# A helical minibinder against a putative bacterial P-loop ATPase

The binder covers a patch of β-strands on the target, a putative P-loop ATPase from bacteria. Aromatic and small aliphatic side chains give the strands a partly hydrophobic face, and the adjoining loops offer polar groups. The sequence used here may be just one domain of the protein.

Target sequence: MIKRHEDQLWARLDQLYANGTTYISYGELYHWYDVQRIAKAPWRDIRARWEQLLEEKGEKYLDPQIAEVHGGISFFFSRKPGQLADLAS

The binder has 73 residues and lays two helices across this patch.

Starting design: SQAIAELKQRHQATMAVLERRLRQAREELAAAEGAGDGELAEEKRQQVAQILEYIRDAVNNFKIQYAELKRQQ

Here is the predicted structure of the unmutated complex.
């Protein structure tokens, strides 16, 4: 992943943390990861970066909740423990 | 304007998923209440509250992004 694309991915993860939600299109994922299909490796990389971000913020690790929508993926995160349920299931 | 159209389409698709999940959670809550299962009902109330929080965040994010795109016109 080239530096410009990596910066774009980090900006989206910052949005997820700050605003509780972000969106990444499949076109962006294909372009950033230089792939034609999103397989396990891009997801492992996104999870690893999200883990790094939460660690830097002093937060307990929680997987982002996701919804596959037309053309991409919406991500959700909440810092309000004790009231959360897994949206993706 | 193409950026605004894409933002709206993305937001509408996200809301459709969230609203579907909200309906499902409310149906499960009603079923749990009708069965007298207080523990399950409380679990479903928490799920409803979480989905409503995600809807609020999605709407707020859309408003911010829409306002930003309008300033760029």
């Amino acid at each position: 992943m080239i530096k410009r694309h990596e910066d774009q991915l980090w900006a989206r993860l910052d949005q997820l943390y700050a605003n509780g939600t972000t969106y990444i299109s499949y076109g962006e994922l294909y372009h950033w990861y230089d792939v034609q299909r999103i397989a396990k490796a891009p997801w492992r990389d996104i999870r690893a970066r999200w883990e790094q971000l939460l660690e830097e913020k002093g937060e307990k690790y929680l997987d982002p909740q996701i919804a596959e929508v037309h053309g991409g993926i919406s991500f959700f995160f909440s810092r309000k423990p004790g009231q959360l349920a897994d949206l993706a299931s | 304007s193409q950026a605004i159209a894409e933002l709206k389409q993305r937001h509408q698709a996200t809301m459709a998923v969230l609203e579907r999940r909200l309906r499902q959670a409310r149906e499960e809550l009603a079923a749990a209440e009708g069965a007298g299962d207080g523990e399950l009902a409380e679990e479903k109330r928490q799920q409803v509250a979480q989905i409503l929080e995600y809807i609020r965040d999605a709407v707020n994010n859309f408003k911010i992004q829409y306002a930003e795109l309008k300033r760029q016109q």

On helix 1, binder Arg10 rests against target Tyr23, while binder Ala13, Thr14, Val17 and Leu18 cover target Ala67, Val69, Ser74 and Phe76. On helix 2, binder Glu53, Tyr54, Asp57 and Asn61 meet target Ser78, Phe76, Gly20 and Thr21, respectively.

All structures and binding effects here are computed predictions, not experimental measurements. Each variant is built from, and compared with, the best design so far, called the template.

## 1. Val17Met

Predicted affinity for the Val17Met variant goes down sharply. In the template, binder Val17 on helix 1 fits against target Ala67 and Val69, both on a strand. With methionine, the binder has no reliable placement on the target, so no new contacts can be read. Both side chains are hydrophobic, which suggests a problem of shape: compact valine may suit a space too shallow for methionine. Val17 stays.

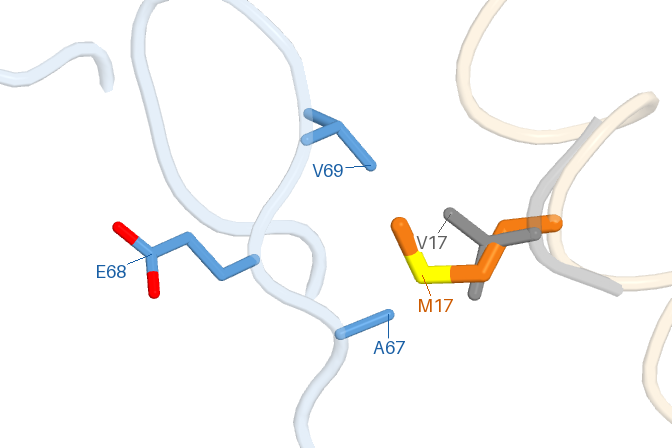
Val17Met is overlaid on the earlier design's pose near target Ala67, Glu68 and Val69, with the old side chain gray, the new one orange and target residues blue. Throughout, dashed lines are the polar contacts of just the one model drawn; the text goes by what most predictions agree on, which may be fewer bonds.

## 2. Leu18Trp and Gln47Tyr

Given Leu18Trp and Gln47Tyr, the binder is now predicted to bind the target far less readily. Binder Leu18 on helix 1 lies against target Phe76 in the template, whereas binder Gln47 on helix 2 has no consistent partner on the target. The variant's bound position is uncertain. Tryptophan may be too bulky beside the target's ring, but its effect cannot be separated from that of the new tyrosine. Neither change is kept.

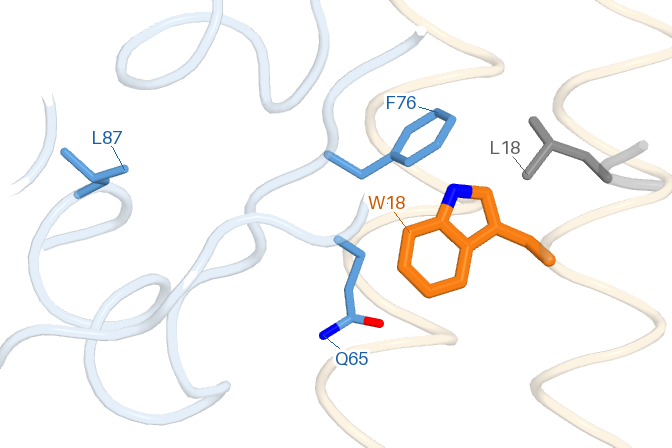
Leu18Trp is shown with target Gln65, Phe76 and Leu87.

## 3. Ala13Gln and Tyr54Ile

With Ala13Gln and Tyr54Ile in place, modelled binding is weaker than for the template. Before the changes, binder Ala13 on helix 1 touches target Val69, and binder Tyr54 on helix 2 leans on target Phe76. Afterward, no dependable arrangement emerges. Glutamine brings a longer, polar side chain to a small hydrophobic contact, and isoleucine removes an aromatic ring. Either could be responsible, and both are dropped.

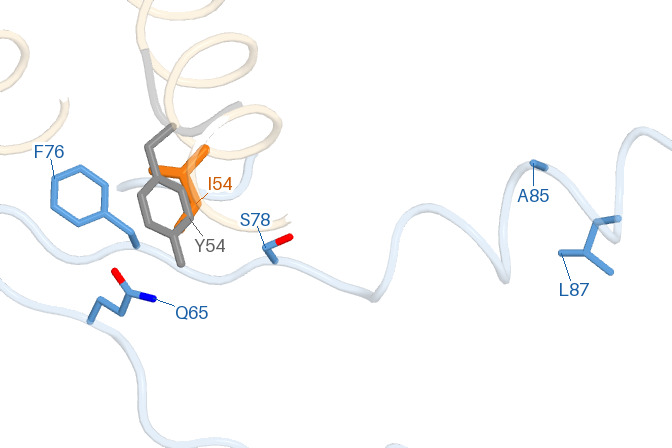
Tyr54Ile is shown with target Gln65, Phe76, Ser78, Ala85 and Leu87.

## 4. Asn61Gln

For the binder carrying Asn61Gln, predicted association with the target is favored over that of the template. Binder Asn61 on helix 2 contacts target Thr21. Gln61 keeps that contact and also reaches Asn19 on a target helix, lying against it and forming a hydrogen bond.

Glutamine carries the same amide on a chain one methylene longer, and the extra reach plausibly explains the gain. The binder also shifts on the target, so the effect may extend beyond this position. This variant becomes the template.

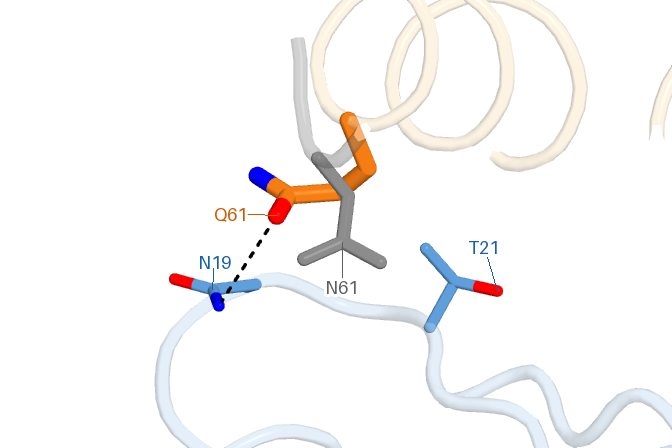
Asn61Gln is shown with target Asn19 and Thr21.

## 5. Gln9Leu and Leu18Phe

Predicted affinity for the variant with Gln9Leu and Leu18Phe falls steeply. On the template's first helix, Gln9 touches and hydrogen-bonds to target His70 in a loop, while Leu18 meets target Phe76. The variant cannot be placed with confidence. Leucine's side chain cannot supply glutamine's hydrogen bond, and a rigid phenyl ring may fit poorly at binder position 18. The share due to each change is unknown, and the template stands.

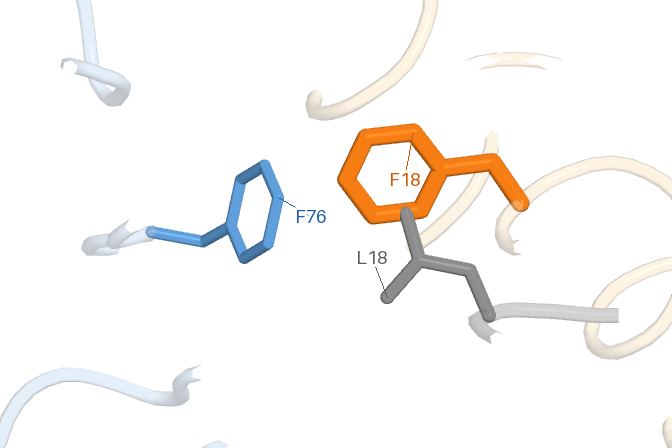
Leu18Phe is shown beside target Phe76.

## 6. Tyr54Ser

After Tyr54Ser, the binder is expected to bind the target much less readily. In the current template, binder Tyr54 spreads across target Gln65, Phe76 and Phe77. The serine variant has no well-defined bound position. Serine retains a hydroxyl but lacks the ring, so the likely cost is the loss of a broad surface that fills this part of the interface. The change is discarded.

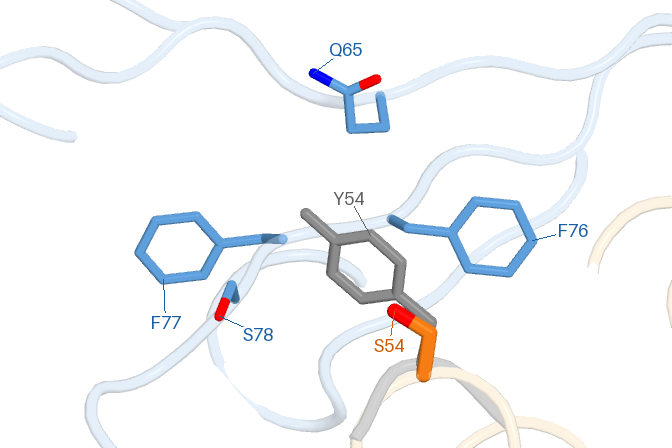
Tyr54Ser is overlaid on the earlier design's pose, with target Gln65, Phe76, Phe77 and Ser78.

## 7. Leu18Ile

With Leu18Ile in place, computed binding is far weaker than for the template. Binder Leu18 sits against target Phe76, but the isoleucine variant yields no trustworthy complex.

These side chains are isomers, with isoleucine branching nearer the backbone, so the site appears to depend on leucine's shape as well as its hydrophobicity. The tryptophan and phenylalanine variants agree with this reading, although each carries a second change. Leu18 stays.

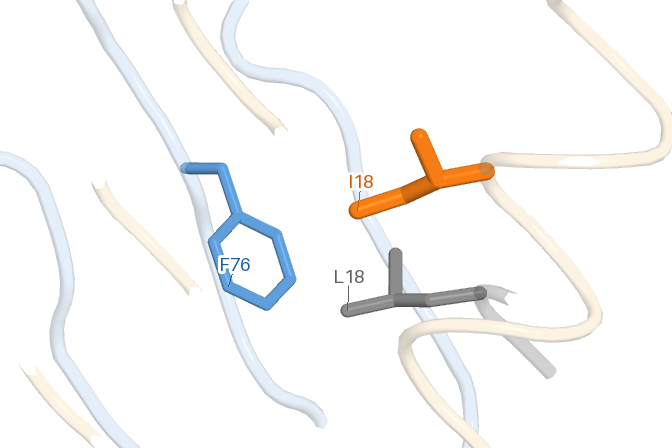
Leu18Ile is shown beside target Phe76.

## 8. Tyr54Phe

For the binder carrying Tyr54Phe, modelled association is more favorable than for the template. Binder Phe54 preserves tyrosine's contacts with target Gln65, Phe76 and Phe77, and also meets target Ser78.

Together with the serine and isoleucine variants, this suggests that the ring is the useful part of tyrosine. Removing the hydroxyl may let it settle closer, or avoid the cost of partly burying a polar group. Phe54 joins Gln61 in the template.

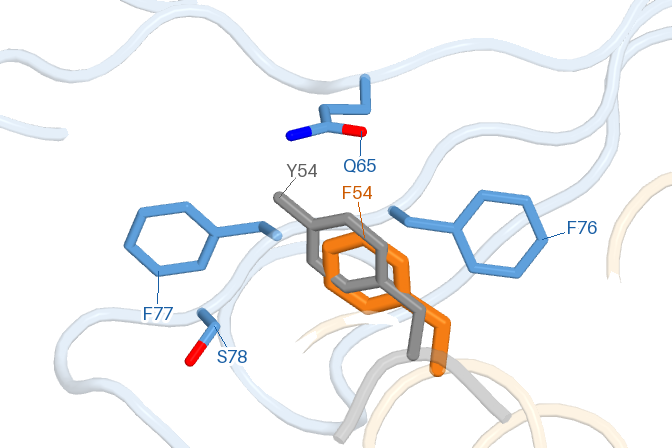
Tyr54Phe is shown among target Gln65, Phe76, Phe77 and Ser78.

## 9. Arg10Gln

Predicted affinity for the Arg10Gln variant goes down. At this helix 1 position, both side chains lie against target Tyr23. The listed partners differ instead on helix 2, where binder Gln61 lets go of target Asn19 and hydrogen-bonds to target Gln15 and the backbone of target Thr21.

Arginine's flat, positively charged tip may suit an aromatic ring better than a neutral amide does, though the distant rearrangement could also contribute. Arg10 is retained.

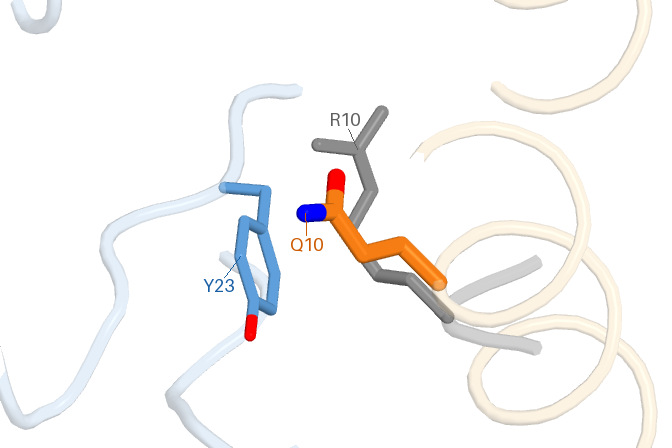
Arg10Gln is shown beside target Tyr23.

## 10. Asp57Ala

Carrying Asp57Ala, the binder is predicted to bind the target less readily. Binder Asp57 on helix 2 only grazes target Asn19, Gly20 and Thr21, whereas alanine settles against that threonine.

Other contacts move too. Binder Gln61 trades target Asn19 for a hydrogen bond to the backbone of target Thr21. Binder Arg21 loses its hydrogen bond to the backbone of target Ile66 and touches target Leu87. These indirect losses may outweigh the new contacts. Alanine is not carried forward.

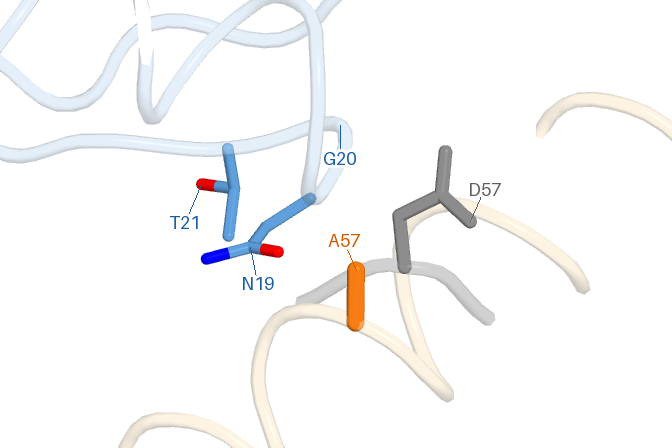
Asp57Ala is shown with target Asn19, Gly20 and Thr21.

## 11. Asp57Asn

With Asp57Asn in place, predicted binding is about the same as for the template. Binder Asn57 makes firmer contact with target Gly20 than aspartate does, and binder Glu53 now rests against target Ser78, without a clear benefit. Set beside the alanine result, this suggests that size or polarity matters more than negative charge at position 57. The template keeps Asp57.

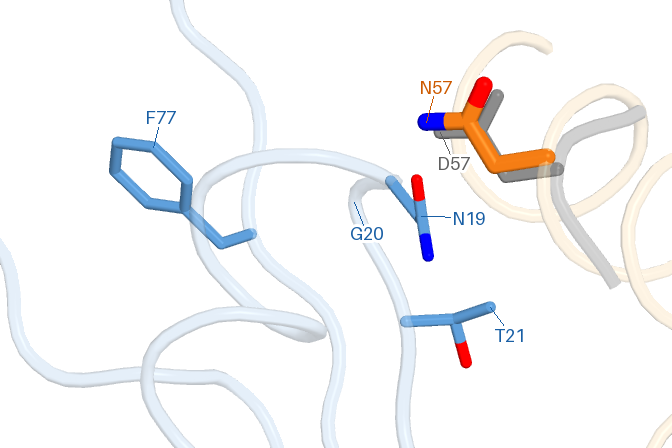
Asp57Asn is shown with target Asn19, Gly20, Thr21 and Phe77.

## 12. Glu53Asn

For the binder carrying Glu53Asn, computed association is on par with the template. Binder Glu53 on helix 2 hydrogen-bonds to target Ser78. The shorter asparagine loses that bond and merely brushes target Ser78, Lys80, Pro81, Gly82 and Leu87. The bond seems to contribute little, perhaps because water can satisfy the same groups. The template is unchanged.

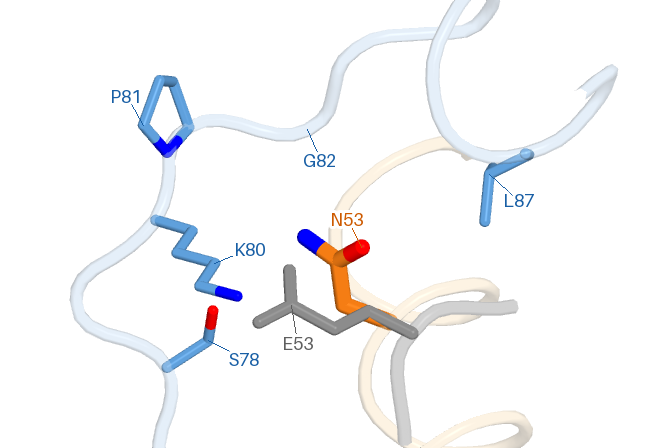
Glu53Asn is shown with target Ser78, Lys80, Pro81, Gly82 and Leu87.

## 13. Gln61Asn

Predicted affinity for the Gln61Asn variant drops. The restored asparagine still touches target Thr21 but no longer reaches target Asn19. Binder Arg21 also loses its bond to the backbone of target Ile66, and binder Phe54 exchanges target Phe77 for Leu87. This reversal supports the value of glutamine's length, now alongside Phe54, and suggests that position 61 influences how both helices sit. Gln61 stays.

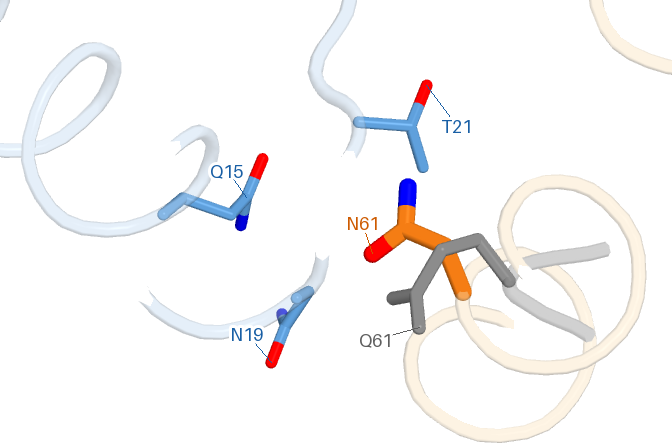
Gln61Asn is shown with target Gln15, Asn19 and Thr21.

## 14. Thr14Met and Glu53Tyr

Given Thr14Met and Glu53Tyr, the binder is expected to bind far less readily. In the template, binder Thr14 on helix 1 hydrogen-bonds to target Ser74 and touches target Phe76, while binder Glu53 bonds to target Ser78. The variant's placement is too uncertain to assign contacts.

Methionine removes a hydroxyl and adds length against the strands, a plausible cause. However, tolerance of asparagine at position 53 does not show that a large tyrosine fits there. Both changes are set aside.

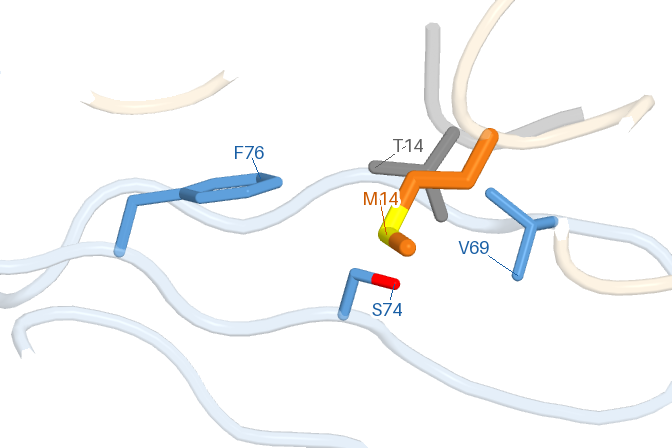
Thr14Met is shown with target Val69, Ser74 and Phe76.

## 15. Thr14Asn and Asp57Asn

With Thr14Asn and Asp57Asn in place, modelled binding is stronger than for the template. Like threonine, binder Asn14 bonds to target Ser74 and touches target Phe76. Binder Asn57 again meets target Gly20, and binder Glu53 now lies against target Ser78 without its hydrogen bond.

Asp57Asn alone makes little difference on this same template, so Asn14 probably contributes, either by itself or together with Asn57. Its unchanged partners do not explain why. Both changes enter the template.

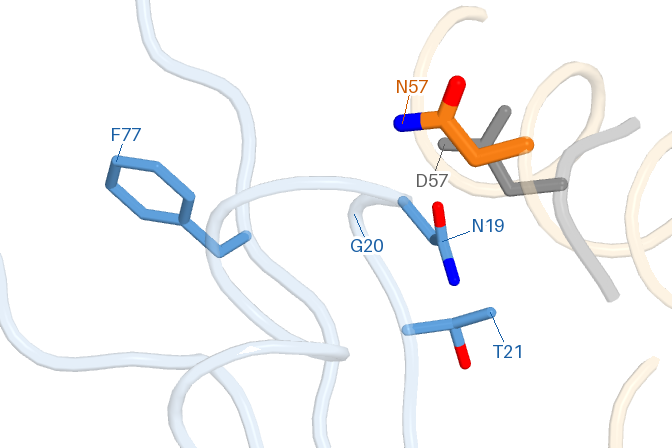
Asp57Asn is shown in this variant with target Asn19, Gly20, Thr21 and Phe77.

## 16. Ala58Thr and Ile64Arg

For the binder carrying Ala58Thr and Ile64Arg, predicted association is favored over that of the template. Both positions are on helix 2. Binder Ala58 skims target Thr21, and threonine stays in light contact while also approaching target Phe76. Binder Ile64 has no steady partner, but arginine reaches target Asn19. Meanwhile, binder Gln9 loses its hydrogen bond to target His70, and binder Asn14 loses contact with target Phe76.

Arginine may extend the interface, and threonine may fill a little spare room, but neither is tested alone. Both are kept.

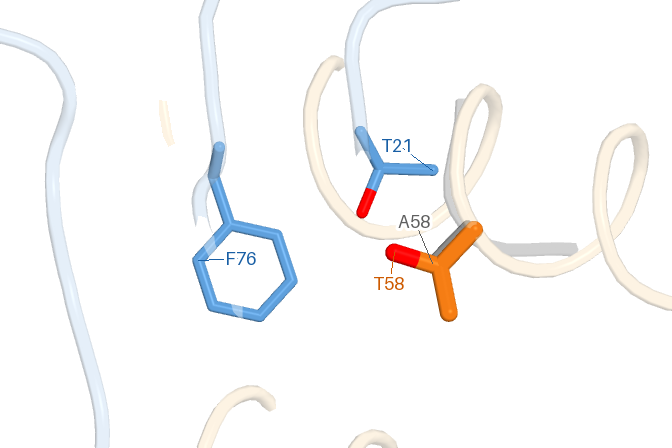
Ala58Thr is shown with target Thr21 and Phe76.

## The resulting design

Variant 16 is the best overall, with predicted binding far stronger than that of the starting design. It carries Thr14Asn, Tyr54Phe, Asp57Asn, Ala58Thr, Asn61Gln and Ile64Arg, and its modelled interface is well defined.

Final design: SQAIAELKQRHQANMAVLERRLRQAREELAAAEGAGDGELAEEKRQQVAQILEFIRNTVNQFKRQYAELKRQQ

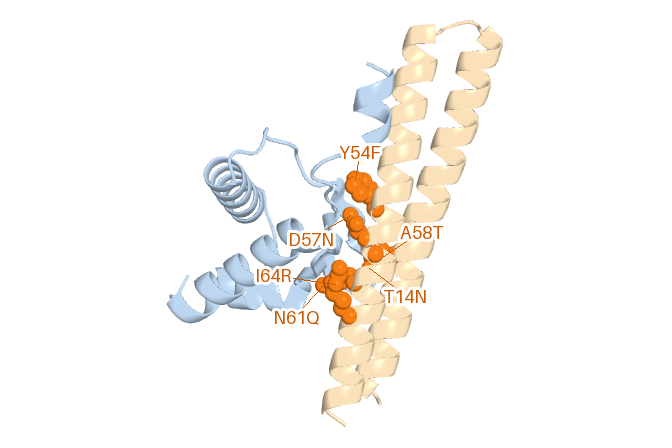
The whole final complex is shown with the target pale blue, the binder pale orange and the side chains that differ from the start as orange spheres.

## What this target wants from a binder

The predictions favor a closely fitted hydrophobic center: binder Val17 against target Ala67, binder Leu18 against target Phe76, and binder Phe54 across target Gln65, Phe76, Phe77 and Ser78. Position 17 appears to need a compact side chain, position 18 the particular shape of leucine, and position 54 an aromatic ring, preferably without a hydroxyl.

Around this center, they favor polar side chains of suitable length. Binder Gln61 hydrogen-bonds to target Gln15 and Asn19, binder Asn14 to target Ser74, and binder Arg21 to the backbone of target Ile66. Binder Arg10 is preferred to glutamine beside target Tyr23. Binder position 57 accepts aspartate or asparagine, the latter bonding to the backbone of target Phe77 in the final model. Binder Thr58 and Arg64 are supported only as a pair, and the hydrogen bond from position 53 seems dispensable.

On the binder, the predictions argue against methionine at 17, isoleucine at 18, serine at 54, alanine at 57 and asparagine at 61. Aromatic rings at 18 and methionine at 14 also look unfavorable, although that evidence comes only from paired changes.